User: The target is an anti-sigma factor antagonist from Planomonospora parontospora, possibly a single domain of it, and the binder is a nanobody. What site does it occupy?

Target sequence: MAWANPPGSGTLSVLTGLRGAVVIVRPTGELTMSTAPYFRTRLEQAAVFNTPPRVVVDTEEITFCDSAGLDVLTAVLHEIERGGGRLVLSGRNDRLLRILKTTGMDGRLQPYATTEDAVSHLAAFE

Starting nanobody: QVQLVETGGGLVQPGGSLRLSCAASGFTFSESSMGWARQVPGKGLEWVSYIFPDGNILYQDSVKGRFTISRDNAKSTVYLQMNSLKPEDTAVYYCATRKMLGGPFSVSDSWGQGTQVTVSS

Here is the predicted structure of the unmutated complex.
Amino acid sequence: MAWANPPGSGTLSVLTGLRGAVVIVRPTGELTMSTAPYFRTRLEQAAVFNTPPRVVVDTEEITFCDSAGLDVLTAVLHEIERGGGRLVLSGRNDRLLRILKTTGMDGRLQPYATTEDAVSHLAAFE
Amino acid sequence: QVQLVETGGGLVQPGGSLRLSCAASGFTFSESSMGWARQVPGKGLEWVSYIFPDGNILYQDSVKGRFTISRDNAKSTVYLQMNSLKPEDTAVYYCATRKMLGGPFSVSDSWGQGTQVTVSS
Repeated sequence: MAWANPPGSGTLSVLTGLRGAVVIVRPTGELTMSTAPYFRTRLEQAAVFNTPPRVVVDTEEITFCDSAGLDVLTAVLHEIERGGGRLVLSGRNDRLLRILKTTGMDGRLQPYATTEDAVSHLAAFE
Repeated sequence: QVQLVETGGGLVQPGGSLRLSCAASGFTFSESSMGWARQVPGKGLEWVSYIFPDGNILYQDSVKGRFTISRDNAKSTVYLQMNSLKPEDTAVYYCATRKMLGGPFSVSDSWGQGTQVTVSS
């Protein structure tokens, strides 16, 4: 994958890809108060790629997520839905799933088992 | 006002290379997103690659590793280097720029006239 930008911010790097009309965002590292602004920027860039937005966040490489990280996910999800799009999660991450359940967000953000499943779901969404 | 002029298309054999160029005018190039989309005969338009003002890049999965987008702000030009071309890459390729309108997902795209790329034996 060719990069023209710095790979990350502190303890977070983000890879971005495109499959059809679906944008895949894969953060690696920690989603915290210090990395949240960078993560939000990368999610907002992904969200404007197509109209309506269709974004998959691949969670497998997230090693830590606090309330600041979760706030970014939910804020961008809300913005995308207001614009008629969708943001879904993919990948196995038991720690993140526990946080989602604890905060009551698991119904909205239950991850797909694989990125492929998430992409297929969003590609059929019309 | 906005003008985008694509060049560099043509006929090439499978495995070959082409470099597309898009000369832009009528807007602040360095602050704008630039992209390439393609229209395969009988199919819809799909994004191939996109470069943001901060230099962040996206590639369509089917071209990743074979195509490279770049920009030259001094020349107000965006490029698409296409290597290892396949027959399925045959399409009209369009250069585009995106203008943000007052909301987070409100955008306006401007398009060039397109350049034909044909990959055939």

Expert: It covers a target helix bearing Arg42, Gln45, Val48 and Phe49, a neighboring strand around Leu18, and part of a second helix at Glu79 and Ile80. The structures are computed, so every binding effect is a prediction rather than a measurement. Numbering is sequential along each chain, with no antibody scheme.

User: Call the best design so far the reference, and build each candidate on it. What happens with tyrosine 50 to arginine plus phenylalanine 52 to isoleucine, in the binder's CDR2 loop?

Expert: The candidate is predicted to bind more weakly, so the starting design remains the reference. Tyr50 rests against target Phe49, and Phe52 against target Gln45. Losing those broad rings may be the cost, but the candidate cannot be placed reliably, and neither replacement can be singled out.

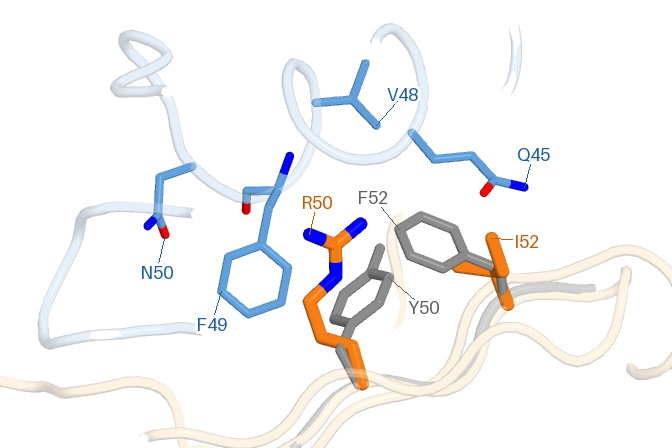
Tyrosine 50 to arginine and phenylalanine 52 to isoleucine, overlaid on the earlier pose, with old side chains gray, new ones orange, and target Gln45, Val48, Phe49 and Asn50 blue. Only one of the repeated predictions is pictured each time, with dashes for its possible hydrogen bonds; the text counts only contacts that most of the models share.

User: What about aspartate 109 to histidine, in CDR3?

Expert: This is computed to be favorable and becomes the reference. Asp109 has no stable target contact, while His109 just grazes target Val48. The pose shifts: binder Tyr50 and Phe52 now meet Val48, and Trp47 hydrogen-bonds to the target's Phe49 backbone. Binder Arg98 loses its hydrogen bonds to the Val48 and Phe49 backbone, and Gln60 its packing against target Arg19. The benefit may come from this reseating or from removing a negative charge.

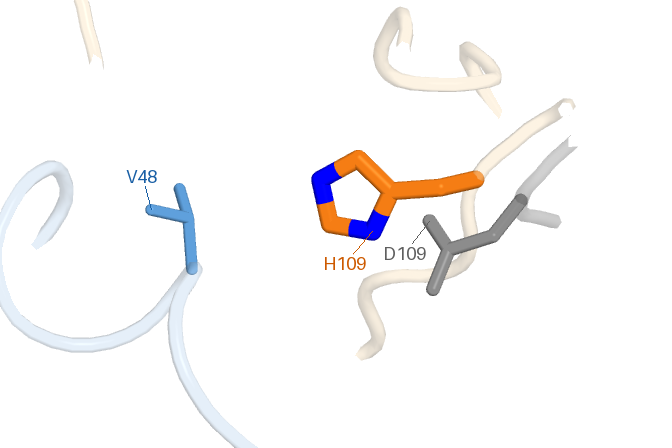
Aspartate 109 to histidine, with target Val48.

User: And aspartate 54 to glutamate, in CDR2?

Expert: It is predicted to impair binding greatly and is dropped. In the reference, Asp54 forms a salt bridge with target Arg42 and a hydrogen bond to target Gln45. The candidate has no dependable pose. Since glutamate keeps the charge but adds a carbon, side-chain length probably matters here.

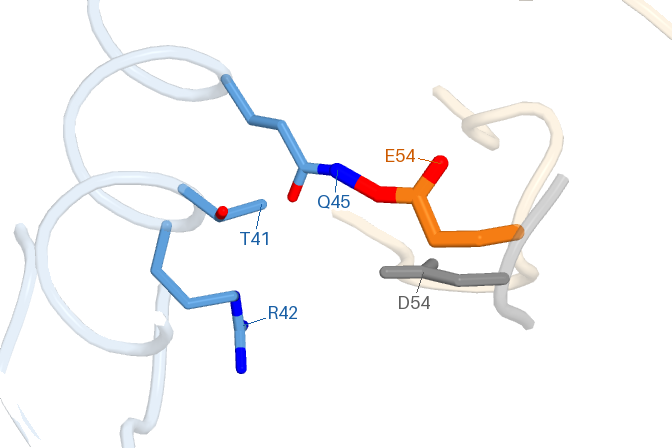
Aspartate 54 to glutamate, with target Thr41, Arg42 and Gln45.

User: How does arginine 98 to glutamate fare, in CDR3?

Expert: This candidate is predicted to bind far more weakly, so Arg98 stays. Arginine lies against target Val48, whereas glutamate holds no lasting contact. The pose moves, undoing the contacts that binder Trp47, Tyr50 and Phe52 gained with His109, although Leu58 picks up target Leu18. A negative charge may be poorly suited to this nonpolar patch and its backbone carbonyls.

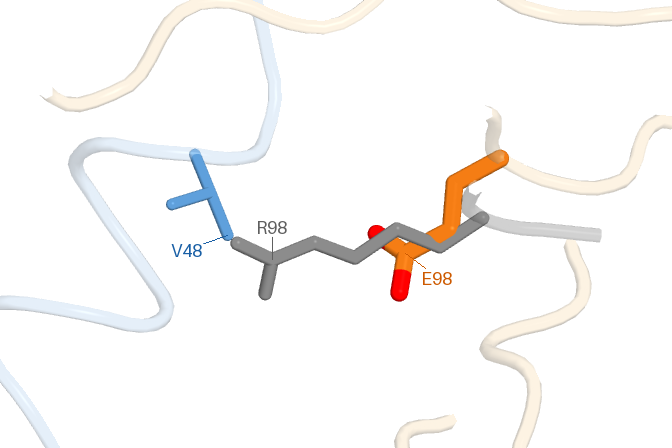
Arginine 98 to glutamate, with target Val48.

User: What does phenylalanine 105 to leucine do, in CDR3?

Expert: The replacement is computed to be unfavorable and is not kept. Phe105 spans two target helices, touching Glu44, Ala47, Val76, Glu79 and Ile80. Leucine retains only the glutamates, suggesting that it is too small to reach the hydrophobic residues. Binder Tyr50 also loses target Val48, and Val107 loses its backbone hydrogen bond to target Thr51.

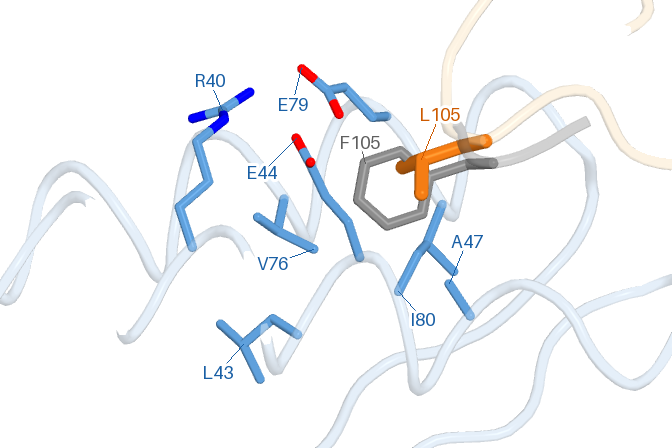
Phenylalanine 105 to leucine, with target residues including Glu44, Ala47, Val76, Glu79 and Ile80.

User: And leucine 58 to phenylalanine, in CDR2?

Expert: It is predicted to improve binding and joins His109 in the reference. Leu58 touches target Thr16 and Phe49. Phenylalanine keeps both and adds Leu18, Val23, Gln45 and Ala46. The larger ring appears to fill the mostly nonpolar space between the target's strands and helix.

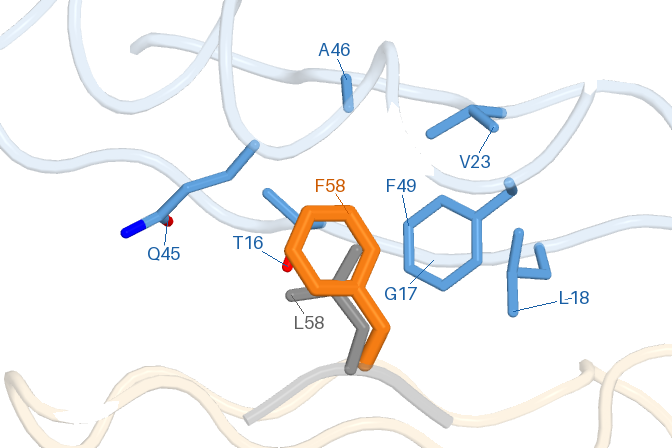
Leucine 58 to phenylalanine, with target residues including Thr16, Leu18, Val23, Ala46 and Phe49.

User: What about arginine 98 to leucine?

Expert: The candidate is predicted to bind more weakly, leaving the reference as it is. Both side chains rest against target Val48, so the contacts do not explain the difference.

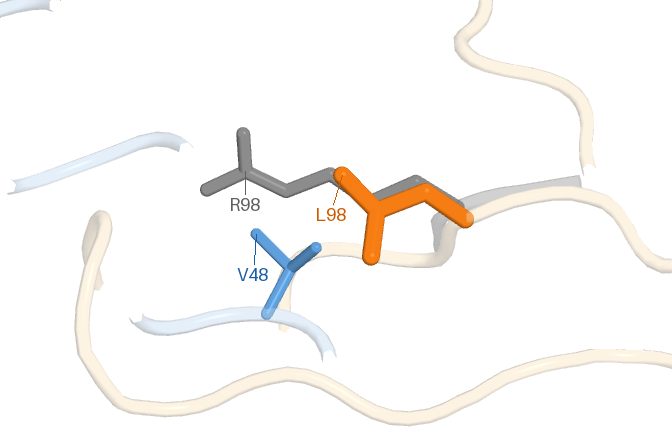
Arginine 98 to leucine, with target Val48.

User: How does glutamate 31 to serine fare, in CDR1?

Expert: Predicted binding is about the same, and Glu31 stays. Neither residue makes a persistent target contact, which fits a position outside the interface.

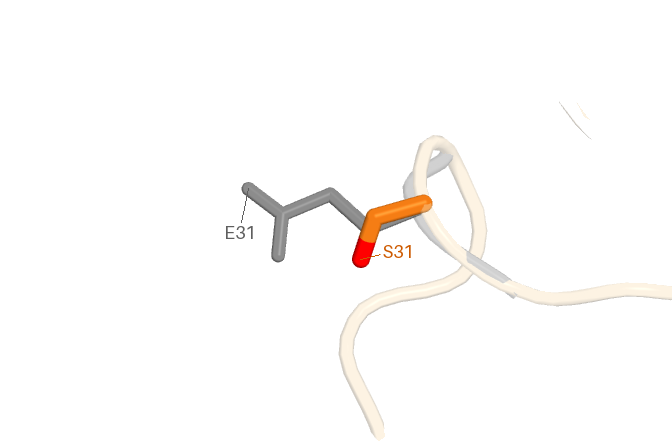
Glutamate 31 to serine, with no target residue near enough to draw.

User: What happens with aspartate 54 to glutamine plus asparagine 56 to threonine, in CDR2?

Expert: Together they are computed to be strongly unfavorable, and both are discarded. Asp54 and Asn56 each engage target Arg42 and hydrogen-bond to target Gln45. Neutral glutamine cannot preserve the Asp54 salt bridge, which is a plausible cost. However, the candidate's placement is uncertain, and threonine may contribute too.

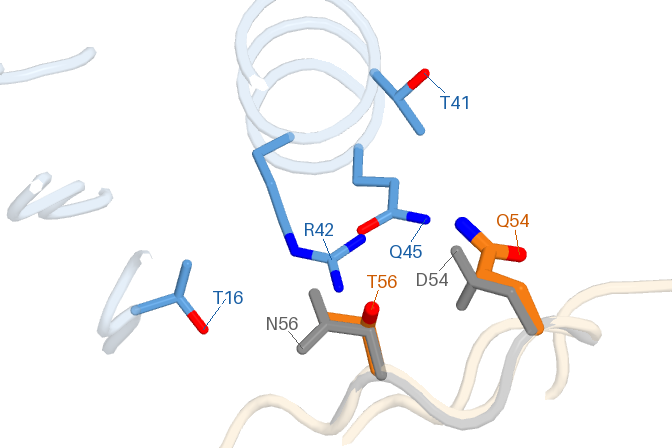
Aspartate 54 to glutamine and asparagine 56 to threonine, overlaid on the earlier pose, with target Thr16, Thr41, Arg42 and Gln45.

User: And arginine 98 to asparagine?

Expert: It is computed to be roughly neutral, so the reference stands. Asparagine only brushes target Val48, where arginine packs against it, and binder Phe105 gains contact with target Arg40. Positive charge therefore seems dispensable. Taken with glutamate and leucine, this suggests a preference for a polar side chain that is not acidic.

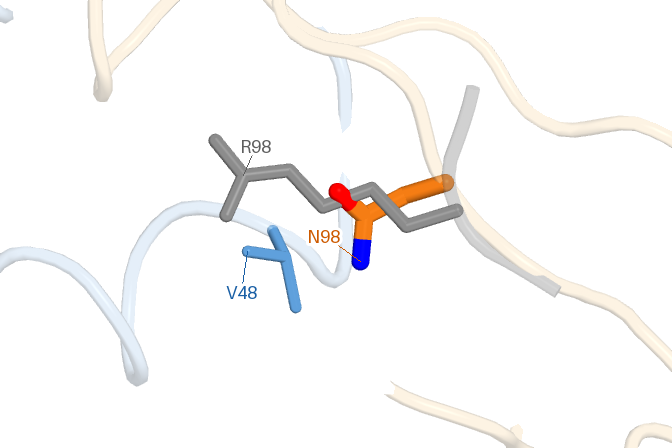
Arginine 98 to asparagine, with target Val48.

User: What about isoleucine 57 to serine in CDR2, with phenylalanine 105 to tyrosine in CDR3?

Expert: The pair is predicted to impair binding severely and is set aside. Ile57 only skims target Thr16, while Phe105 sits among target Ala47, Val76 and Ile80. Burying a tyrosine hydroxyl there could be costly, but without a trustworthy pose or separate candidates, the cause remains open.

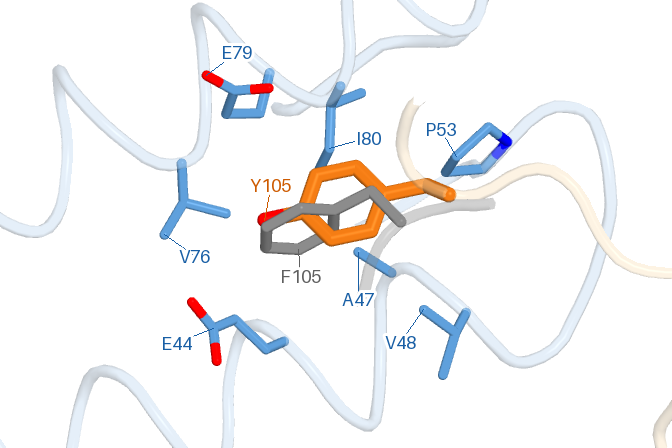
Phenylalanine 105 to tyrosine, with target residues including Glu44, Ala47, Val76 and Ile80.

User: What does histidine 109 to tyrosine do?

Expert: This candidate is predicted to bind more weakly, so His109 remains. Tyrosine turns a glancing contact with target Val48 into a hydrogen bond to its backbone, and binder Phe52 gains target Phe49. Yet binder Tyr50, Pro104 and Phe105 lose target Val48, Glu44 and Val76, respectively. The lost packing may outweigh the new bond.

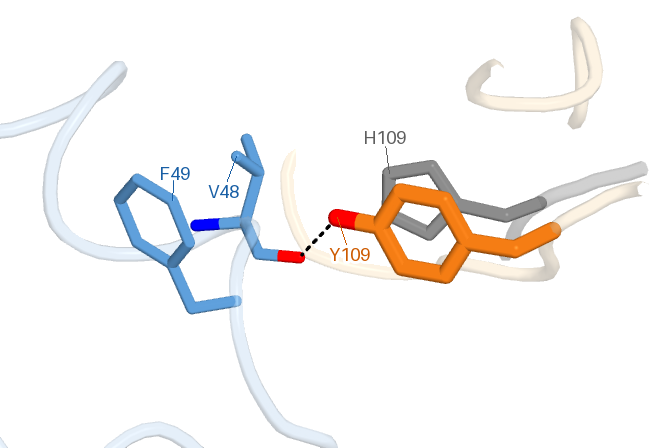
Histidine 109 to tyrosine, with target Val48 and Phe49.

User: And tyrosine 59 to asparagine, in CDR2?

Expert: That is computed to be unfavorable, and Tyr59 is retained. Both residues form the same backbone-to-backbone hydrogen bond with target Leu18, leaving the result unexplained by contacts. The ring might help support the nanobody's own structure.

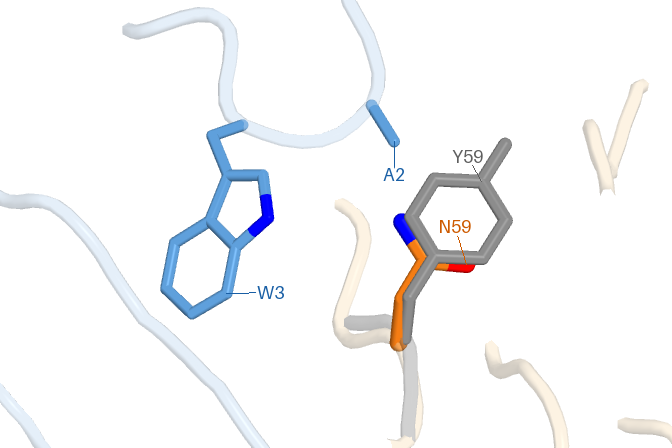
Tyrosine 59 to asparagine, with target Ala2 and Trp3.

User: How do tyrosine 50 to histidine and phenylalanine 52 to leucine fare together?

Expert: The candidate is predicted to bind much more weakly and is not carried forward. In the reference, both rings touch target Val48, with Tyr50 also on target Phe49 and Phe52 on target Gln45. No reliable arrangement emerges for the candidate. Both paired replacements here suggest that large aromatic rings suit this helix face, without showing which ring matters more.

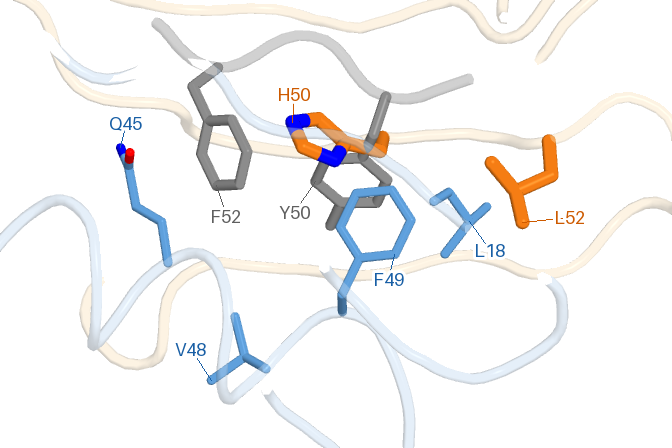
Tyrosine 50 to histidine and phenylalanine 52 to leucine, with target Leu18, Gln45, Val48 and Phe49.

User: What about asparagine 56 to phenylalanine in CDR2, with serine 108 to glutamate in CDR3?

Expert: This candidate is predicted to bind more tightly and becomes the reference. Phe56 gives up asparagine's hydrogen bond to target Gln45, keeps Arg42, and reaches Asn5, Pro6 and Thr16. Neither Ser108 nor Glu108 has a stable target contact. In the framework, binder Asp61 adds packing and a hydrogen bond with target Leu18, and Lys64 hydrogen-bonds to the target's Thr16 backbone. Broader packing by the ring is a plausible explanation, but the two replacements' effects cannot be separated.

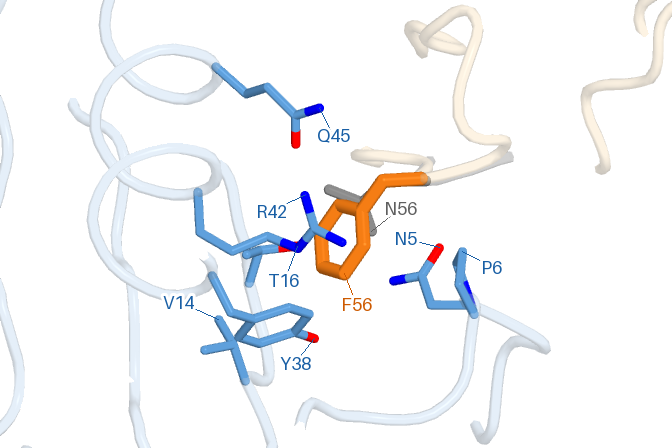
Asparagine 56 to phenylalanine, with target residues including Asn5, Pro6, Thr16, Arg42 and Gln45.

User: Which design is best overall?

Expert: That last reference, carrying Phe56, Phe58, Glu108 and His109. It is predicted to bind far more tightly than the starting design, and its interface is modelled with confidence.

Final nanobody: QVQLVETGGGLVQPGGSLRLSCAASGFTFSESSMGWARQVPGKGLEWVSYIFPDGFIFYQDSVKGRFTISRDNAKSTVYLQMNSLKPEDTAVYYCATRKMLGGPFSVEHSWGQGTQVTVSS

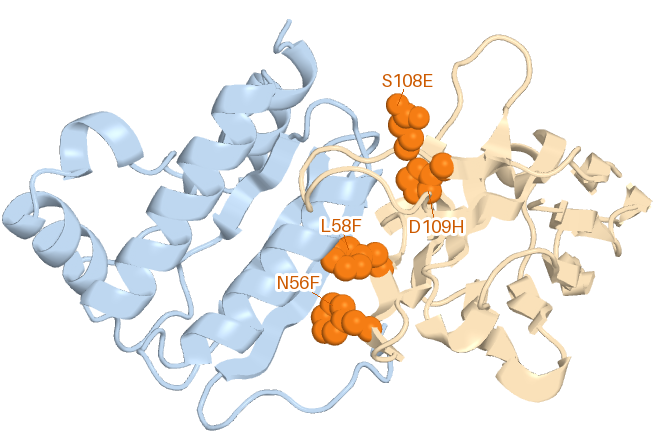
The whole final complex, with the target pale blue, the binder pale orange, and side chains that differ from the start as orange spheres.

User: So what does this target want from a binder?

Expert: The predictions favor broad aromatic packing around a precise polar anchor. Binder Tyr50 and Phe52 cover the helix around target Val48, Phe58 fits between helix and strands, and Phe105 reaches the hydrophobic residues between two helices. Phe56 extends toward target Pro6, though it is favored only as tested alongside Glu108. The anchor is the short, acidic Asp54, facing target Arg42 and Gln45. Around these, binder Trp47 meets target Phe49, while Tyr59 and Asp61 pair with the backbone of target Leu18. At the edge, histidine is the best residue tried at binder position 109, and arginine or asparagine suits position 98.

The predictions argue against lengthening Asp54, shrinking Phe105 to leucine, replacing Tyr50 and Phe52 together, putting glutamate or leucine at 98, or putting asparagine at 59. They also suggest avoiding a new hydrogen bond when it comes at the expense of packing elsewhere.